User: How can a small protein grip a site where exposed strand backbone and oily side chains lie among charged groups? The target is 4-nitrophenylphosphatase domain and non-neuronal SNAP25-like protein homolog 1, and the binder is a 64-residue minibinder.

Target sequence: MRTTPARLWATGTRGTGSRTRQEYLEFRKERSKMLLSRRNQLLLEFSFWNEPQPRAGPNIYELRTYKLKPGTMIEWGNNWARAIKYRQENQEAVGGFFSQIGELYVVHHLWAYKDLQSREETRNAAWRKRGWDENVYYTVPLVRHMESRIMIPLKISPLQ

Starting binder: GIEVRFVAFFEPEFTDENGEKRAQIIVFTFIRKDGERWVLLDFFTFPESRLERMKELFEDFYSR

Predicted structure:
């Protein structure tokens, strides 16, 4: 017998395998009884972001969600492609994603920091770099709504 | 093949649309085909008190 709590929860290399459609529907029914919310989307990763990689901690994470004005995703991406370098010195850039299916013109950026004080320092340091103020100037007007959510990894998470 | 990863976090202070605060678990679902970039399928939230039940449900479904 093997007990590997992380093999199915934190990472998996296979889908549902031998499960039937009915078993999948029952799984989703049971899961939905426990949910507070679910955001149904399919998002691709921006090519100019690093792919998320497992990492050691301790870190805290920030999910920044931007709902953009329709028609502005390419402009958003072009500006961030030029500016992402200003936000990588402390390896804080974990991944960036944009919607393809579901609610359109949605962006999620995932960031990692040692703690909230480090987050403040890292973000303030970016303002002292040439070109960062231009990125803010050109991308903030594209946004209809933005949200920041602070998250702490569970022990089973590959992002620590 | 297809790789699936579930990445789970504790969210200590979520503020809902009514301004009310709660703690919760948030889980991201990532998939990747060989040689392709990650796709984020969804994320969902549930109360921390249900974490063990949620782990059991996932382990039961995905281990078979």
């Amino acid at each position: 017998m093997r007990t590997t709590p992380a093999r199915l929860w934190a990472t998996g290399t296979r889908g549902t395998g031998s499960r039937t459609r009915q078993e999948y529907l029952e799984f989703r029914k049971e899961r939905s009884k426990m949910l507070l919310s679910r955001r149904n989307q399919l998002l691709l990763e921006f090519s100019f972001w690093n792919e998320p990689q497992p990492r050691a901690g301790p870190n805290i994470y920030e999910l920044r969600t931007y709902k953009l004005k329709p028609g502005t995703m390419i402009e958003w991406g072009n500006n961030w492609a030029r500016a992402i370098k200003y936000r990588q010195e402390n390896q804080e850039a974990v991944g960036g994603f944009f919607s393809q299916i579901g609610e359109l013109y949605v962006v999620h950026h995932l960031w990692a920091y040692k703690d909230l004080q480090s987050r403040e320092e890292t973000r303030n340091a970016a303002w002292r770099k040439r070109g960062w103020d231009e990125n803010v100037y050109y991308t903030v007007p594209l946004v209809r709504h933005m949200e920041s959510r602070i998250m702490i990894p569970l022990k089973i998470s590959p992002l620590q | 093949g297809i790789e699936v990863r579930f990445v789970a976090f504790f969210e200590p202070e979520f503020t809902d649309e009514n301004g009310e605060k709660r703690a919760q678990i948030i889980v991201f679902t990532f998939i990747r085909k060989d040689g392709e970039r990650w796709v984020l399928l969804d994320f969902f939230t549930f109360p921390e008190s249900r974490l063990e039940r949620m782990k059991e449900l996932f382990e039961d479904f995905y281990s078979r």

Expert: It has to replace the water there with suitable polar and nonpolar partners. All structures and outcomes here are model predictions, untested by experiment.

User: Do E36G, R50F and F61L leave binding better or worse than at the start?

Expert: Worse, by prediction. In the binder's helix, F61 lies against target R19, E23, Y24 and F27, whereas leucine keeps no steady contact. F50 trades a hydrogen bond for more packing, and strand position 36 hardly touches the target either way. The pose shifts, plausibly because the ring at 61 anchors it. The start remains the current lead.

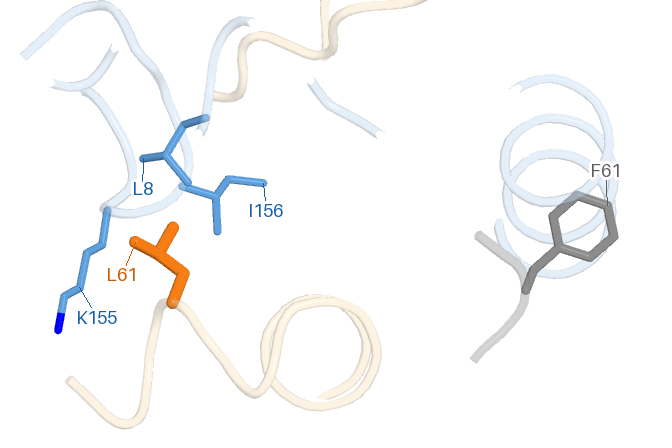
F61L near target L8, K155 and I156, with the old binder overlaid on the new pose (old side chain gray, new orange, target blue). Each close-up shows one of several predicted models, with close polar atoms joined by dashes; the discussion ignores those that don't recur across predictions.

User: Do A8P, D42E and F58Y favour or disfavour binding?

Expert: They favour it in the model. On the first strand, P8 keeps the backbone hydrogen bond to target L154 and adds packing on I156 and S157. On the fourth, the longer E42 reaches target R31 and R38 to form salt bridges. In the helix, Y58 keeps its packing and gains a hydrogen bond to target R31. Any of these could contribute, and all three enter the current lead.

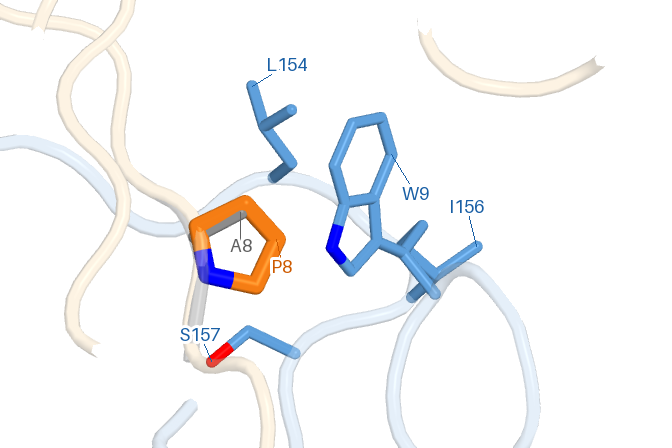
A8P beside target W9, L154, I156 and S157.

User: Suppose F9W, Q24I and L51M are introduced. What happens to binding?

Expert: It would probably weaken. W9 in the binder reaches target L110 and L159 but leaves I152, I24 meets target L36, and M51 moves from target L154 to W9. Neighbouring binder residues lose packing on target P158 and R149, so the larger ring may unsettle the first strand.

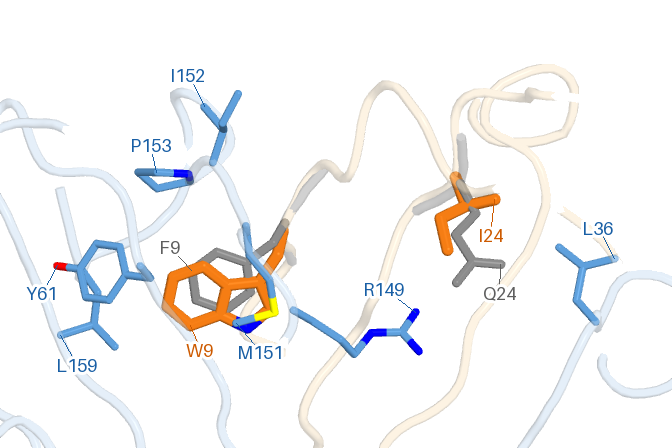
F9W and Q24I with target L36, Y61, R149, M151 and I152.

User: Is the target held more firmly with F9Y, F10A and L57F?

Expert: No, far less firmly, as predicted. Y9 and F57 keep their predecessors' partners. A10 retains its backbone bond to target I152 but no longer packs against it. That loss, or a poorly accommodated hydroxyl at 9, may matter, though the contacts scarcely explain so large a drop.

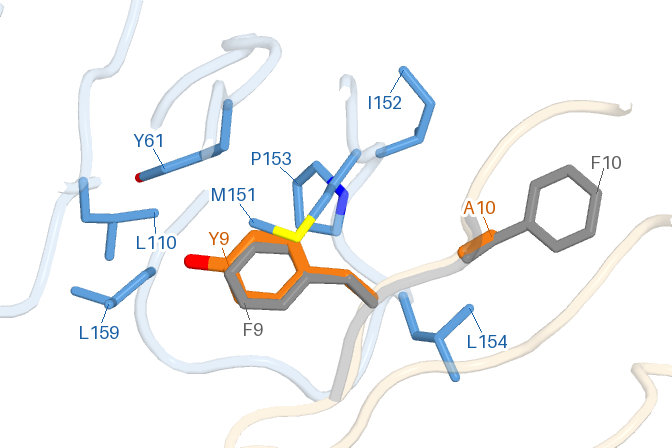
F9Y and F10A with target Y61, M151, I152 and P153.

User: Gain, loss or no change from E42W, F44E and E59W?

Expert: A predicted loss. The salt bridges to target R31 and R38 pass from binder position 42 to 44, while W59 gives up one to target R2. Position 44 also touches target L35, so a charge may suit it less than a hydrophobic side chain.

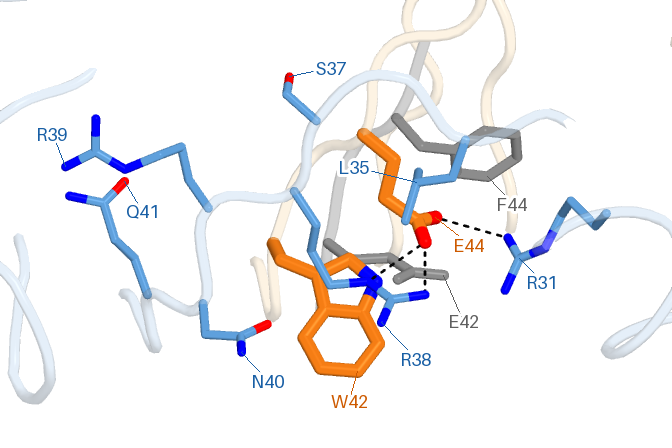
F44E and E42W with target R31, L35, R38 and N40.

User: How does the F28L and P47S design compare with the current lead in affinity?

Expert: Its predicted affinity is a close match. L28, on the third strand, loses touch with target L63 and M151, and S47 only grazes target L36. Those contacts seem dispensable here, but the edits are not carried forward.

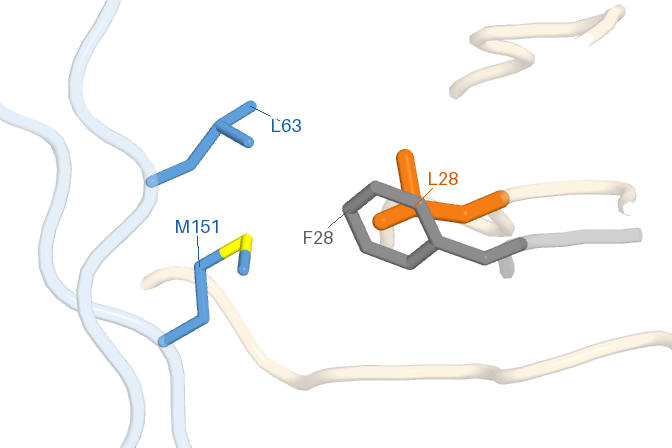
F28L near target L63 and M151.

User: Is binding better or worse with R5F, L57F and Y58F?

Expert: Worse, the model says. F5 gains packing on target A6, R7 and L8, but both helix positions lose target R31. F58 lacks the hydrogen-bonding hydroxyl and also leaves target W9. A looser hold on that arginine is one plausible cause.

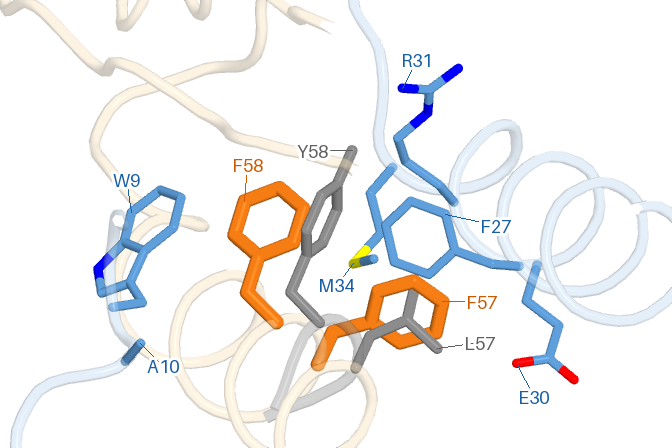
L57F and Y58F with target W9, F27, E30, R31 and M34.

User: Do F14I and R64V favour binding?

Expert: They are predicted to disfavour it. I14, on the second strand, loses the ring's contact with target R149. At the binder's tip, V64 gives up packing on target R19 and a backbone bond to S18. These losses apparently outweigh removing a positive charge from beside R19.

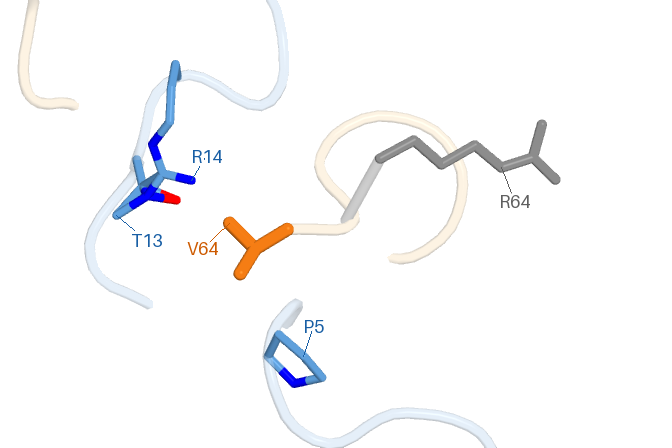
R64V near target P5, T13 and R14, with the old binder overlaid on the new pose.

User: What would R5E, L51Y and L57E do?

Expert: Binding would probably weaken. E5 picks up target W9, and Y51 keeps target L154. E57, however, loses target R31 and sits close to target E30, where like charges may repel.

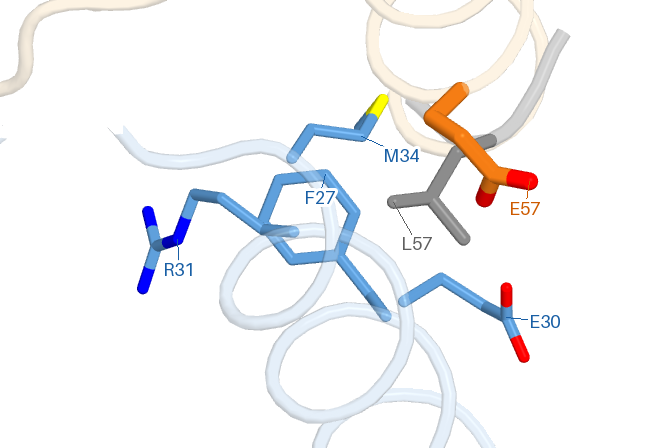
L57E with target F27, E30, R31 and M34.

User: Do F44L and R50K give a firmer hold?

Expert: No, the computed hold is about as firm. L44 packs on target R31, L35 and R38 just as phenylalanine does, suggesting that an aromatic ring is optional there. K50 stays on target M34 but drops arginine's hydrogen bonds to the target backbone. The current lead stands.

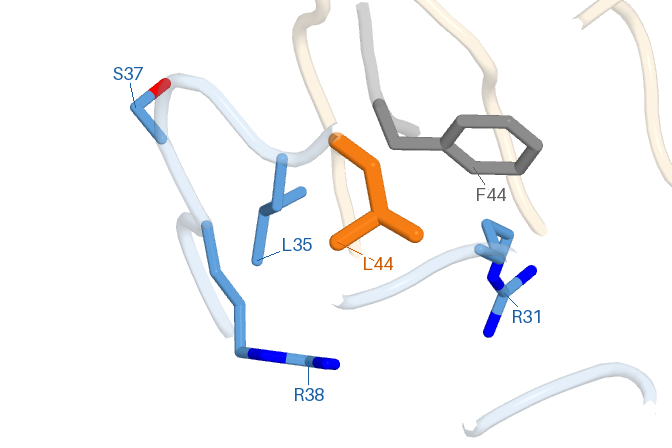
F44L with target R31, L35, S37 and R38.

User: Gain, loss or no change from R37K and E59N?

Expert: No predicted change, so neither is kept. K37 gives up a salt bridge to target E45 and hydrogen bonds to the neighbouring loop, while N59 loses the salt bridge to target R2. Water may satisfy these groups nearly as well.

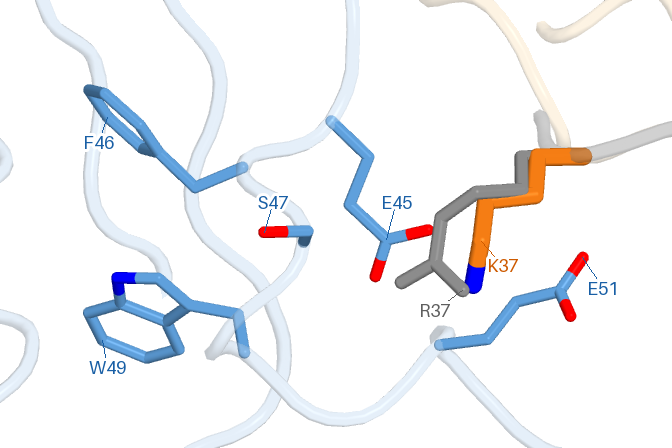
R37K near target E45, F46, S47, W49 and E51.

User: How does the design with Q24F and V39D compare?

Expert: It falls far short of the current lead in predicted affinity. F24 gains target L36. On the fourth strand, V39 packs on target L42, whereas D39 meets L44 and hydrogen-bonds to the backbone of E45. A charge among leucines is probably costly to strip of water, and aspartate suits strands poorly, though neither edit is tried alone.

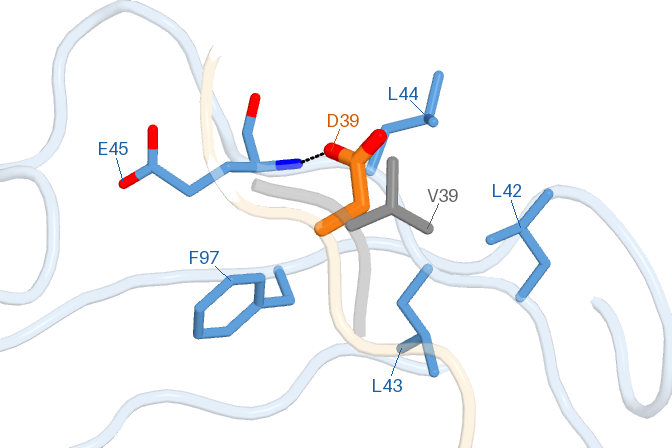
V39D with target L42, L43, L44, E45 and F97.

User: Better or worse with L41I and E59V?

Expert: Neither; modelled binding looks about equal, and the current lead stays. I41 preserves the backbone pairing with target Q41, which needs no particular side chain. V59 exchanges the salt bridge to target R2 for contact with P5, again suggesting that bridge matters little.

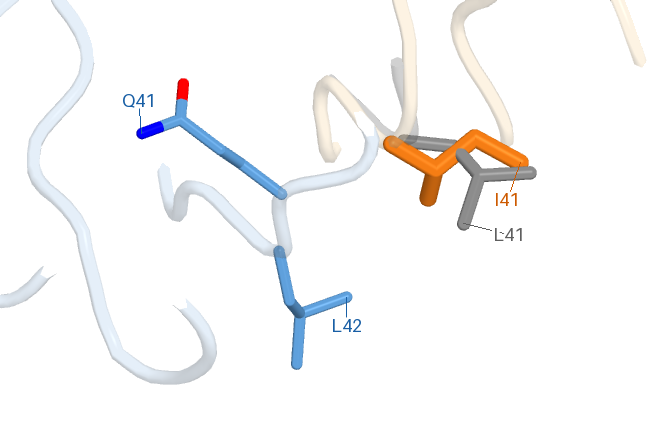
L41I beside target Q41 and L42.

User: Do Q24Y, V27F and F43W favour or disfavour binding?

Expert: They disfavour it, by prediction. Y24 meets target L36, and the binder's F27 keeps target W9. W43 retains its backbone pairing and gains target Q41 and R149, but leaves L63. Three larger side chains may crowd the sheet, although the contacts single out no cause.

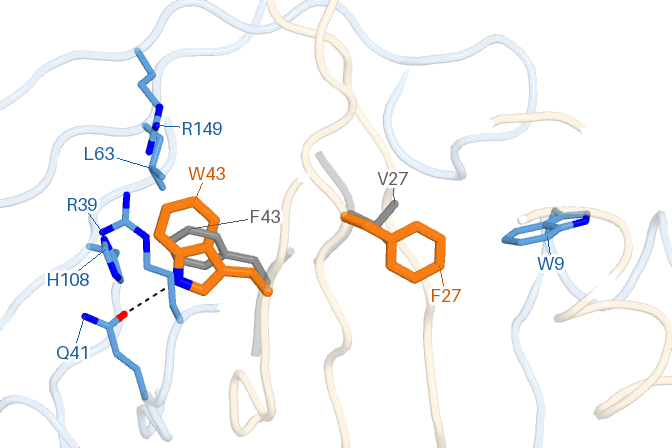
F43W and V27F with target W9, R39, Q41, L63, H108 and R149.

User: Suppose R50F and F61Y go in. What then?

Expert: Binding would likely improve, and both join the current lead. F50 sheds its hydrogen bonds but stays on target M34, a good nonpolar partner. Unlike leucine earlier, the binder's Y61 keeps a ring against target R19, E23, Y24 and F27. That may explain why R50F fares differently this time, but the contacts don't show which edit brings the gain.

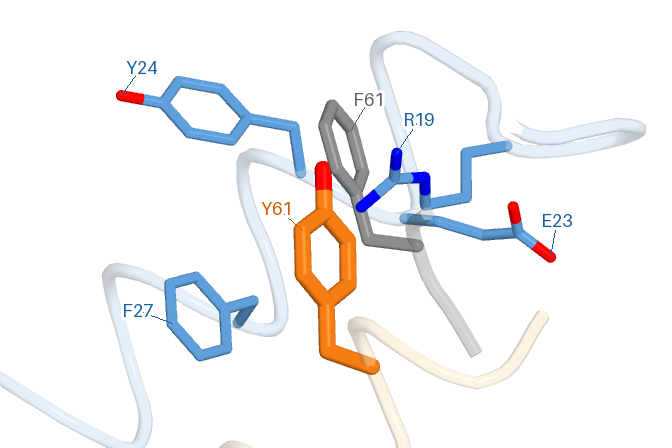
F61Y with target R19, E23, Y24 and F27, with the old binder overlaid on the new pose.

User: Do F9L and W38L bind the target more firmly?

Expert: No, less firmly in the prediction. L9 loses target I152 and L159, L38 loses target L42 and Q100, and the pose shifts. The smaller side chains probably fill these strand sites less well.

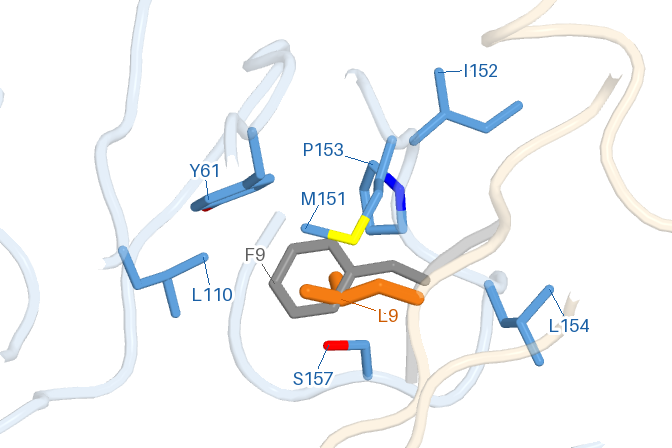
F9L with target Y61, M151, I152 and P153.

User: Which design is best overall, and what does this target want?

Expert: The best carries A8P, D42E, R50F, F58Y and F61Y, and is predicted to bind far better than the start.

Final binder: GIEVRFVPFFEPEFTDENGEKRAQIIVFTFIRKDGERWVLLEFFTFPESFLERMKELYEDYYSR

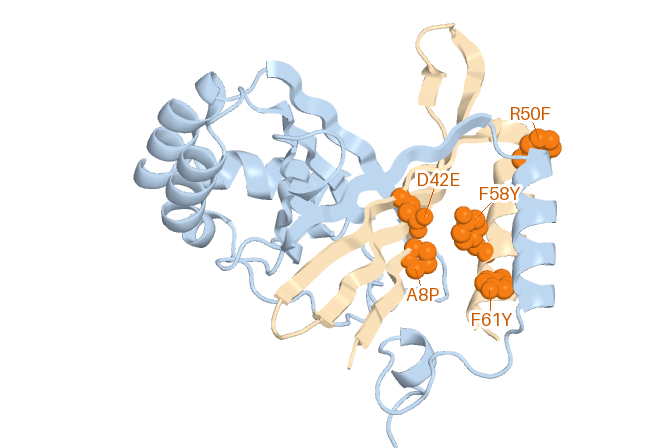
The final complex, target pale blue and binder pale orange, with side chains that differ from the start as orange spheres.

The predictions favor two paired strand edges: binder positions 8 and 10 against target L154 and I152, and binder 39 to 45 along target L43 to L36. On the binder's strands, they favor proline at 8, phenylalanine at 9, 10 and 43, tryptophan at 38, valine at 39, glutamate at 42 facing target R38, and a hydrophobic residue at 44. Its helix does best with phenylalanine at 50, leucine at 57, tyrosine at 58 bonding to target R31, and an aromatic ring at 61. Positions 28, 37, 47 and 59 look more tolerant.

The predictions argue against acids at binder positions 39, 44 and 57, replacing F9, and shrinking the rings at 10, 14, 38 or 61. Since the edits come in groups, each single-position preference remains an inference.